Side-chain replacements in a minibinder against a DUF1036 domain-containing protein

The target, a DUF1036 domain-containing protein from Actinomycetes: MGLYFQNSTSGTVWVAYAYSNSDCSSEGDPWSKKGWFQVAPSTEVKVRSGPVNGAKYFFFAENQDRSRSWSGEFTTQLPDRAFDWCWTTGSSDSRLLGMRKIIAPVTSIDHTINLT

The starting binder: GSQQDDPNDPNNDANAGDNDGAAVTEEARQRRRERRQRIRQNPAARRMIRALRRGRRRGLRRIARELGLEELDDDEIMLKLLSA

Predicted complex (target, then binder):
């Protein structure tokens, strides 16, 4: 059970993802972001354990030389190092990068994003 | 007469970015940057962003309507504002 990223490209891809986390603040619906997960060509990585039925996540991915990216409309600061931050956390060495919304099907305990 | 065979999507670029695993285009990236700039320039949105950082959500739907975001869920609106 879990959320997976499969890399169907010919080069290494680095993934960051976001998930709902009540520890990440105050009275809102807080979110965490975590990275980076290295995904070798033709492999997959589990980034989150447990059933994902109907859950919402966000992700950003890029290849090694940053010539390709997988991004979306939900912009946040992501650093060039490992992190596990609340969504609003940033740093002077962060880039503003857009995450893509994903919703796991309600009928599935697993969900795989196939990066192409 | 031009032949527009896809009447469901004449001015919509969502199909280019709707594949969860497809890479993003530079044009889509630029549109997202411009939208972020518009949010940053809106004083009511800036007040709402500060309230959200304190966990307060009152007025969220009102700001969403002002910014043209009413199709998004509340949590998505929050994330768009918190990322601006």
């Amino acid at each position: 059970m879990g959320l997976y990223f499969q890399n169907s490209t010919s080069g290494t891809v680095w993934v960051a993802y976001a998930y709902s986390n009540s520890d990440c603040s105050s009275e809102g619906d807080p979110w965490s972001k975590k990275g980076w997960f290295q995904v070798a060509p033709s492999t997959e990585v589990k980034v989150r354990s447990g059933p994902v039925n109907g859950a919402k996540y966000f992700f950003f991915a890029e290849n090694q030389d940053r010539s390709r990216s997988w991004s979306g409309e939900f912009t946040t600061q992501l650093p060039d190092r490992a992190f596990d931050w609340c969504w609003t956390t940033g740093s002077s060495d962060s880039r503003l990068l857009g995450m893509r919304k994903i919703i796991a099907p309600v009928t599935s305990i697993d969900h795989t994003i196939n990066l192409t | 007469g031009s032949q527009q065979d896809d009447p469901n999507d004449p001015n919509n670029d969502a199909n280019a970015g709707d594949n969860d695993g497809a890479a993003v285009t530079e044009e889509a990236r630029q549109r997202r940057r411009e939208r972020r700039q518009r949010i940053r320039q809106n004083p009511a949105a800036r007040r709402m962003i500060r309230a959200l950082r304190r966990g307060r959500r009152r007025g969220l739907r009102r700001i969403a309507r002002e910014l043209g975001l009413e199709e998004l869920d509340d949590d998505e609106i929050m994330l768009k504002l918190l990322s601006a």

All structures and binding effects described here are predicted by computation, not measured.

Problem. Is D20N, in a binder loop, expected to enhance or reduce affinity?

Solution. It is expected to do neither, so the starting design remains the reference for comparison. D20 hydrogen-bonds through its backbone to target R100 and rests against target I102. Asparagine loses the I102 contact but keeps the backbone bond, which suggests that the negative charge is dispensable here.

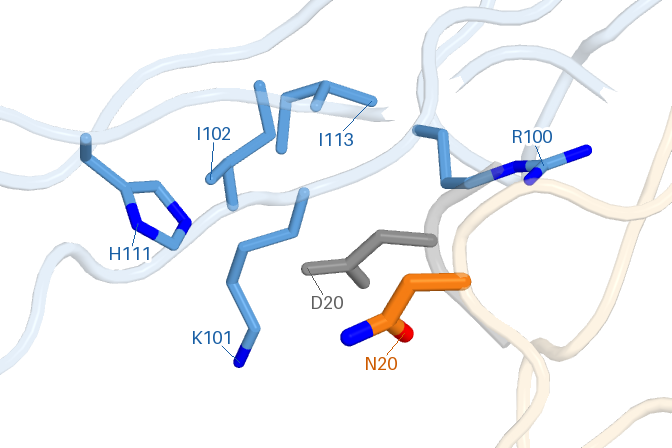
D20N, with the old side chain in gray, the new one in orange and target residues, including R100 and I102, in blue. These views use one predicted model apiece and draw its polar contacts as dashes; the text goes by what most predictions agree on, which may be fewer bonds.

Problem. Does D20W make the binder a weaker partner for the target?

Solution. Yes, it is predicted to be weaker, and the reference stands. The variant cannot be placed on the target with confidence, so its contacts are unknown. The bulky indole may not fit where aspartate lies beside target R100 and I102, but that is only an inference.

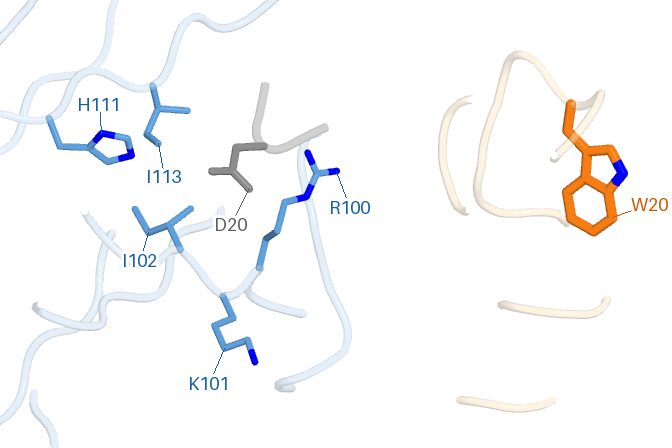
D20W laid onto the earlier design's pose, near target R100 and I102.

Problem. Does the variant with L52I, in the binder's second helix, bind less well than the reference?

Solution. No, it is predicted to bind about as well, and it is not adopted. L52 has no consistent contact with the target. Isoleucine reaches target G28, and binder L82 comes to touch target D29, but these additions seem to count for little.

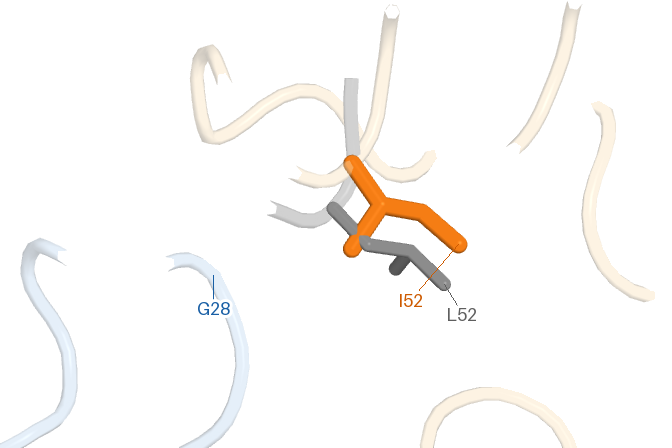
L52I with target G28.

Problem. Is V24D, in the loop before the binder's first helix, expected to enhance or reduce affinity?

Solution. It is expected to enhance it greatly, and this variant becomes the reference. Valine offers only a backbone-to-backbone hydrogen bond with target S69. Aspartate keeps that bond, nestles against target S69, W70 and S71, hydrogen-bonds to both serines and forms a salt bridge with target R100. Hydroxyl groups and a positive charge are natural partners for a carboxylate, which probably explains the gain.

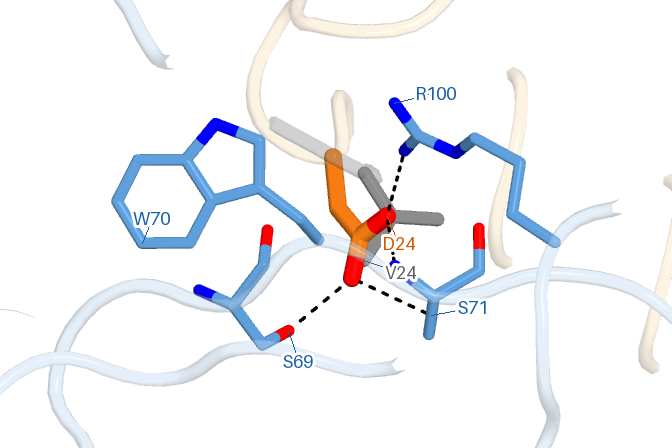
V24D with target S69, W70, S71 and R100.

Problem. Does D24F weaken binding?

Solution. Yes, predicted binding is far weaker, so D24 stays. Phenylalanine cannot reproduce aspartate's side-chain hydrogen bonds or salt bridge, and it finds no lasting contact with the target. The binder shifts position: its A23 leaves target W70 and its R32 no longer lies against target G72, while its K80 settles against target E73. A large nonpolar ring appears ill-suited to this polar site.

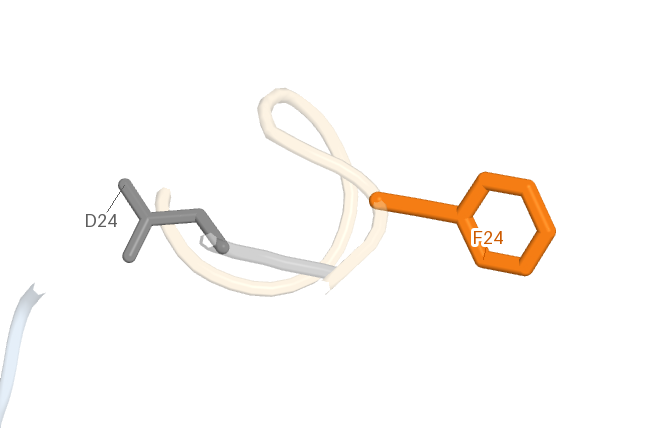
D24F, with the earlier binder laid onto the variant's pose.

Problem. Does the variant with E76D, in the binder's fourth helix, bind less well than the reference?

Solution. Yes, less well in the prediction, and E76 is retained. Glutamate forms salt bridges with target K56 and K101 and lies against both lysines and target F74. The shorter aspartate keeps the bridges and the F74 contact but loses the close fit against the lysines, so length seems to matter as well as charge. Elsewhere, binder L79 gains contact with target F74, and binder D13 comes near the like-charged target E73, which may add to the cost.

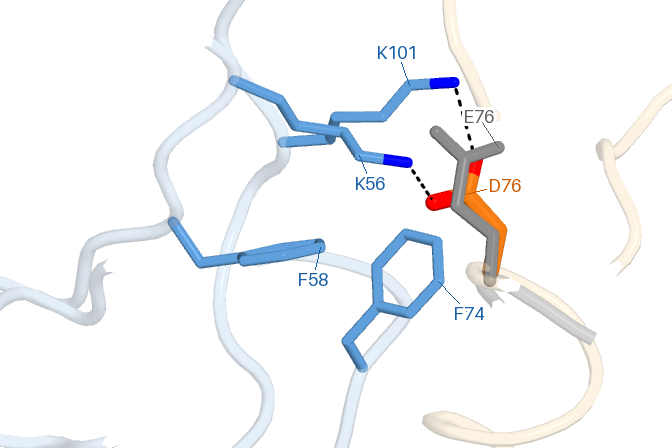
E76D with target K56, F58, F74 and K101.

Problem. Is A22V, in the same binder loop as D24, expected to enhance or reduce affinity?

Solution. It is expected to enhance it, and the reference now carries A22V/V24D. Alanine and valine make the same backbone hydrogen bond to target R100, so the contacts do not explain the gain. One possibility is that the branched valine restrains the loop in a shape suited to binding.

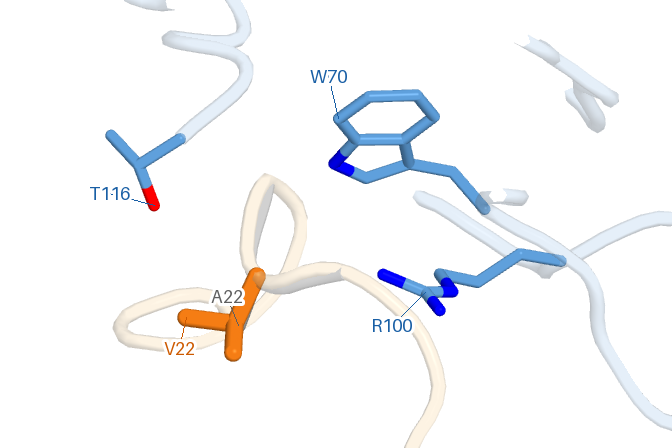
A22V with target W70, R100 and T116.

Problem. Does D24V make this a weaker binder?

Solution. Yes, much weaker by prediction, and the reference is unchanged. Valine keeps the backbone pairing with target S69 and touches that residue, but gives up the side-chain bonds to the target serines and the salt bridge to target R100. Binder R32 gains a bond to the backbone of target S71 and a salt bridge with target E73, apparently without making up the loss. V22 therefore does not seem to lessen the need for D24.

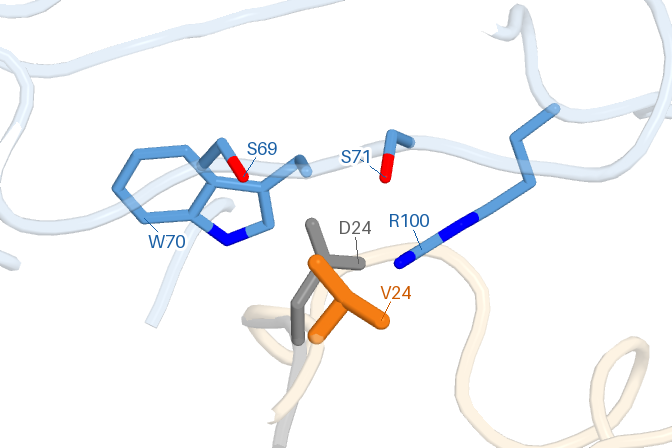
D24V with target S69, W70, S71 and R100.

Problem. Does the variant with L72H, in the loop before the binder's fourth helix, bind less well than the reference?

Solution. Yes, it is modelled as binding less well, so L72 is kept. Both side chains lean on target F74, and binder R32 even gains a hydrogen bond to the backbone of target G72. The contacts leave the loss unexplained, though the more polar histidine may be a poorer neighbor for the phenyl ring.

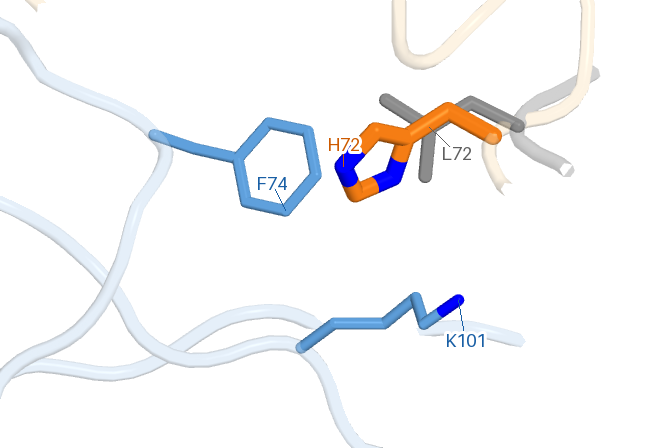
L72H with target F74 and K101.

Problem. Is R36F, in the binder's first helix, expected to enhance or reduce affinity?

Solution. It is expected to enhance it, and the reference becomes A22V/V24D/R36F. Arginine and phenylalanine both rest on target T75, so no new partner accounts for the improvement. A rigid, uncharged ring may cover the threonine's methyl group more favorably than a flexible, charged chain does.

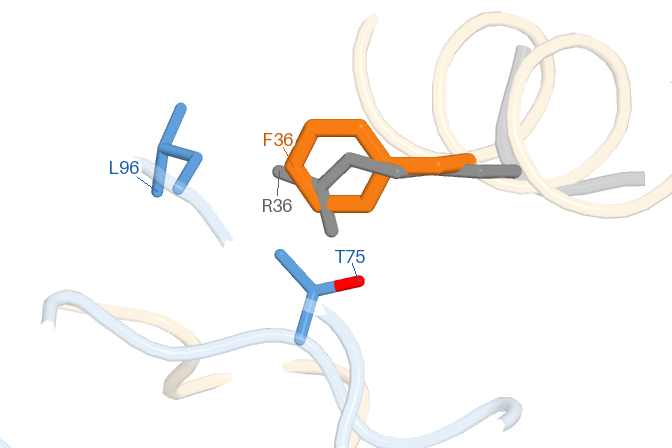
R36F with target T75 and L96.

Problem. Does D24T weaken the binder's hold on the target?

Solution. Yes, the predicted hold is weaker, and D24 stays. Threonine still hydrogen-bonds to target S69, S71 and R100, but lacks aspartate's salt bridge and snug fit along target S69 to S71. At the binder's far end, S83 gains a bond to the backbone of target T75 while A84 stops resting on target Q77. The loss is milder than with valine or phenylalanine, which suggests that hydrogen bonds supply part of aspartate's benefit, and charge and fit the rest.

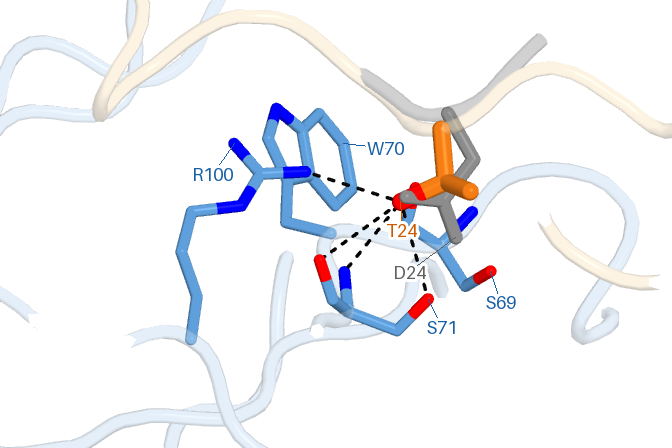
D24T with target S69, W70, S71 and R100.

Problem. Does the variant with A23I, in the binder loop between V22 and D24, bind less well than the reference?

Solution. Yes, less well according to the prediction, and it is set aside. Alanine sits against target W70. Isoleucine keeps that contact and also reaches target R68, while binder A84 no longer lies against target Q77. The local contacts give no clear cause, but branching close to the backbone may be awkward at this point in the loop.

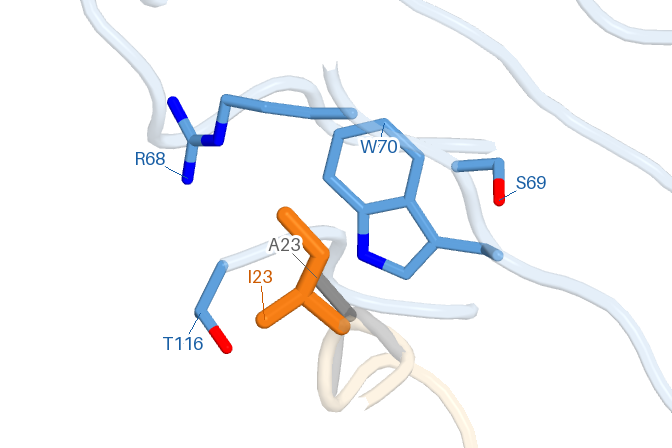
A23I with target R68, S69, W70 and T116.

Problem. Is A23D expected to enhance or reduce affinity?

Solution. It is expected to do neither, so A23 remains. Aspartate keeps alanine's contact with target W70, lies alongside target R68 and forms a salt bridge with it. The attraction may only just repay the cost of stripping water from the charged groups.

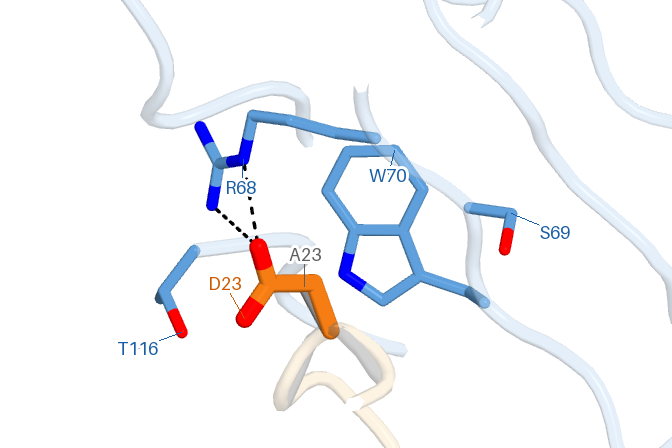
A23D with target R68, S69, W70 and T116.

Problem. Does A84T, at the binder's C terminus, weaken binding?

Solution. No, predicted binding is essentially unchanged, and the reference stays as it is. Alanine rests on target Q77 and hydrogen-bonds to it through the backbone, whereas threonine only grazes target Q77, T88 and L96. The terminal residue's contacts appear to contribute little.

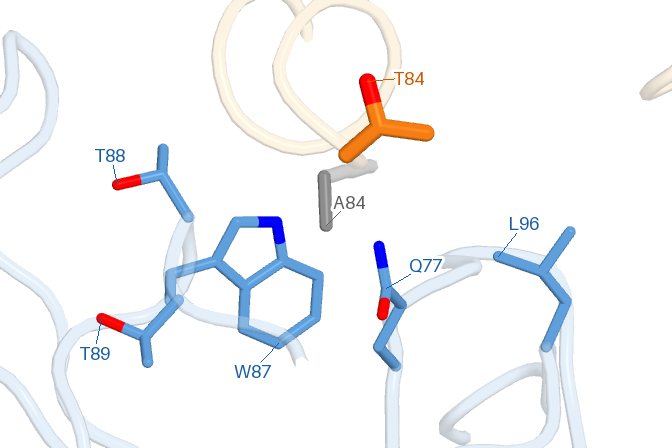
A84T with target Q77, T88 and L96.

Problem. Does the variant with S83Y, in the binder's C-terminal tail, bind less well than the reference?

Solution. Yes, it is predicted to bind far less well, and S83 is retained. Serine touches target T75. Tyrosine spreads over target T75, T76, Q77, W87, T88 and L96 and hydrogen-bonds to the T88 backbone. Yet binder L82 and A84 lose their seats on target T88 and Q77, and the distant binder D20 loses target I113. The ring probably makes room for itself at the expense of the surrounding fit.

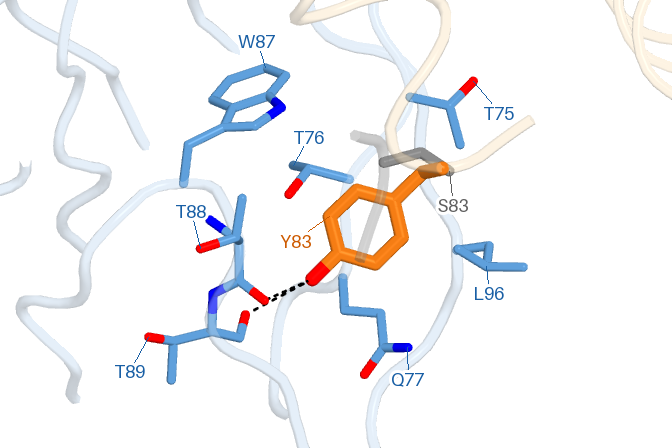
S83Y with target T75, T76, Q77, W87, T88 and L96.

Problem. Is D20T expected to enhance or reduce affinity?

Solution. Neither effect is expected, and D20 stays. In the reference, aspartate lies against target I102 and I113, while threonine lies against target F59 and I113. Both keep the backbone bond to target R100. Together with the asparagine and tryptophan variants, this suggests that the position needs modest size more than a particular charge.

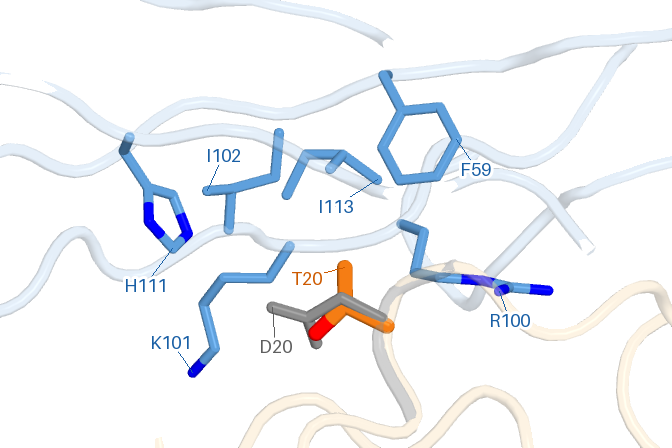
D20T with target F59, R100, I102 and I113.

Problem. Does R32Q, in the binder's first helix, make it a weaker binder?

Solution. No, computed binding is about the same, and R32 is kept. Glutamine preserves arginine's hydrogen bond to target S71 and its contact with target G72, but no longer reaches target E73. Binder G21 also loses a backbone bond to target T116. A neutral polar side chain seems sufficient here.

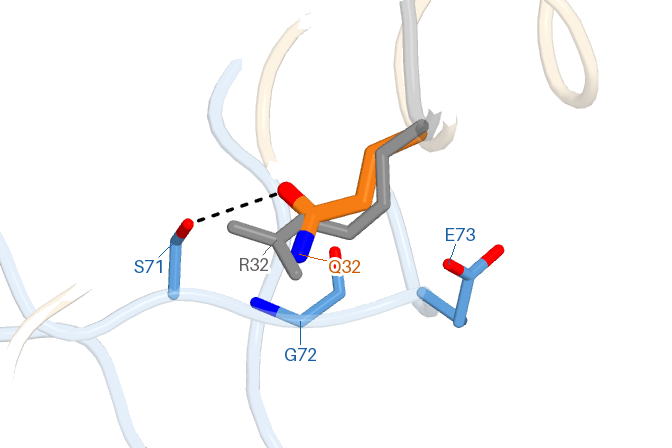
R32Q with target S71, G72 and E73.

Problem. Does the variant with L79Y, in the binder's fourth helix, bind less well than the reference?

Solution. Yes, far less well in the prediction, so L79 stays. Leucine fits among target D29, W31, F58 and W87, with backbone hydrogen bonds to D29 and W87. Tyrosine keeps only the contacts with the tryptophans. Among other changes, binder M78 leaves target D29 and binder F36 slides from target T75 to E73. The longer, hydroxyl-tipped ring probably cannot settle into this aromatic pocket and disturbs the wider interface.

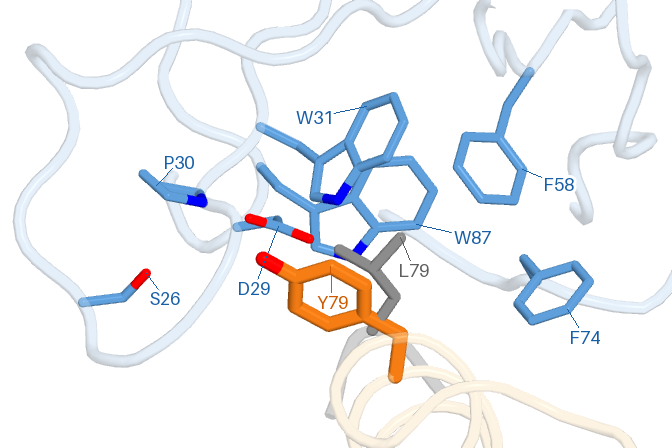
L79Y with target D29, W31, F58 and W87.

Problem. Is A23F expected to enhance or reduce affinity?

Solution. It is expected to do neither, and it is not adopted. Phenylalanine keeps alanine's contact with target W70, extends to target R68 and gains a backbone pairing with target T116. Since this ring is tolerated, bulk alone is unlikely to explain isoleucine's loss here. None of the replacements that reach R68 improves predicted binding.

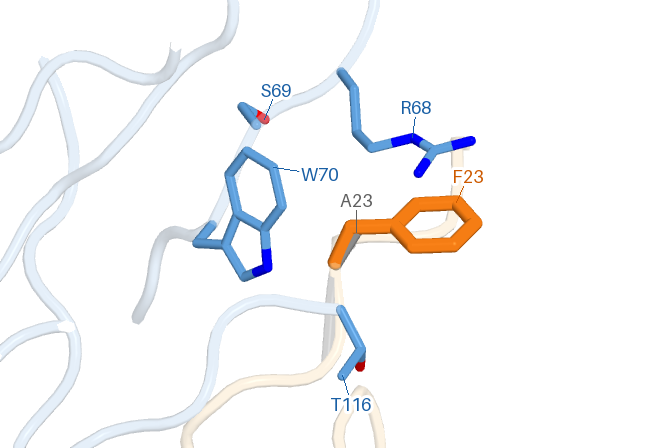
A23F with target R68, S69, W70 and T116.

The best design overall carries A22V/V24D/R36F. It is predicted to bind far better than the starting binder, with a confidently modelled interface.

Its sequence: GSQQDDPNDPNNDANAGDNDGVADTEEARQRRRERFQRIRQNPAARRMIRALRRGRRRGLRRIARELGLEELDDDEIMLKLLSA

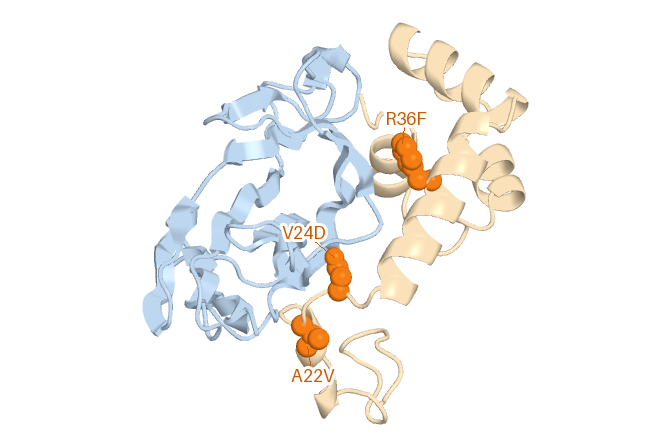
The final complex, with the target in pale blue, the binder in pale orange and the side chains that differ from the start as orange spheres.

For this target, the predictions most strongly favor aspartate at binder position 24, where it meets target S69, S71 and R100. Threonine is a partial substitute, and valine and phenylalanine are poor ones. The preceding binder loop holds target W70, R100 and T116 largely through its backbone. There the predictions favor valine over alanine at 22 and a modest side chain at 20, and they accept alanine, aspartate or phenylalanine at 23. In the binder's first helix, they favor phenylalanine over arginine at 36, against target T75, and allow arginine or glutamine at 32.

In and around the binder's fourth helix, the predictions favor leucine at 79 among target W31, F58 and W87, the full reach of glutamate at 76 between target K56 and K101, leucine at 72 against target F74, and a small residue such as serine at 83. Binder R35 and K80 also form salt bridges with target E73, as do binder D73 and D75 with target K56, though these positions are untested.

The predictions argue against tryptophan at binder position 20, isoleucine at 23, histidine at 72, aspartate at 76 and, especially, tyrosine at 79 or 83. They favor side chains matched to each site in size and chemistry over those that simply touch more of the target.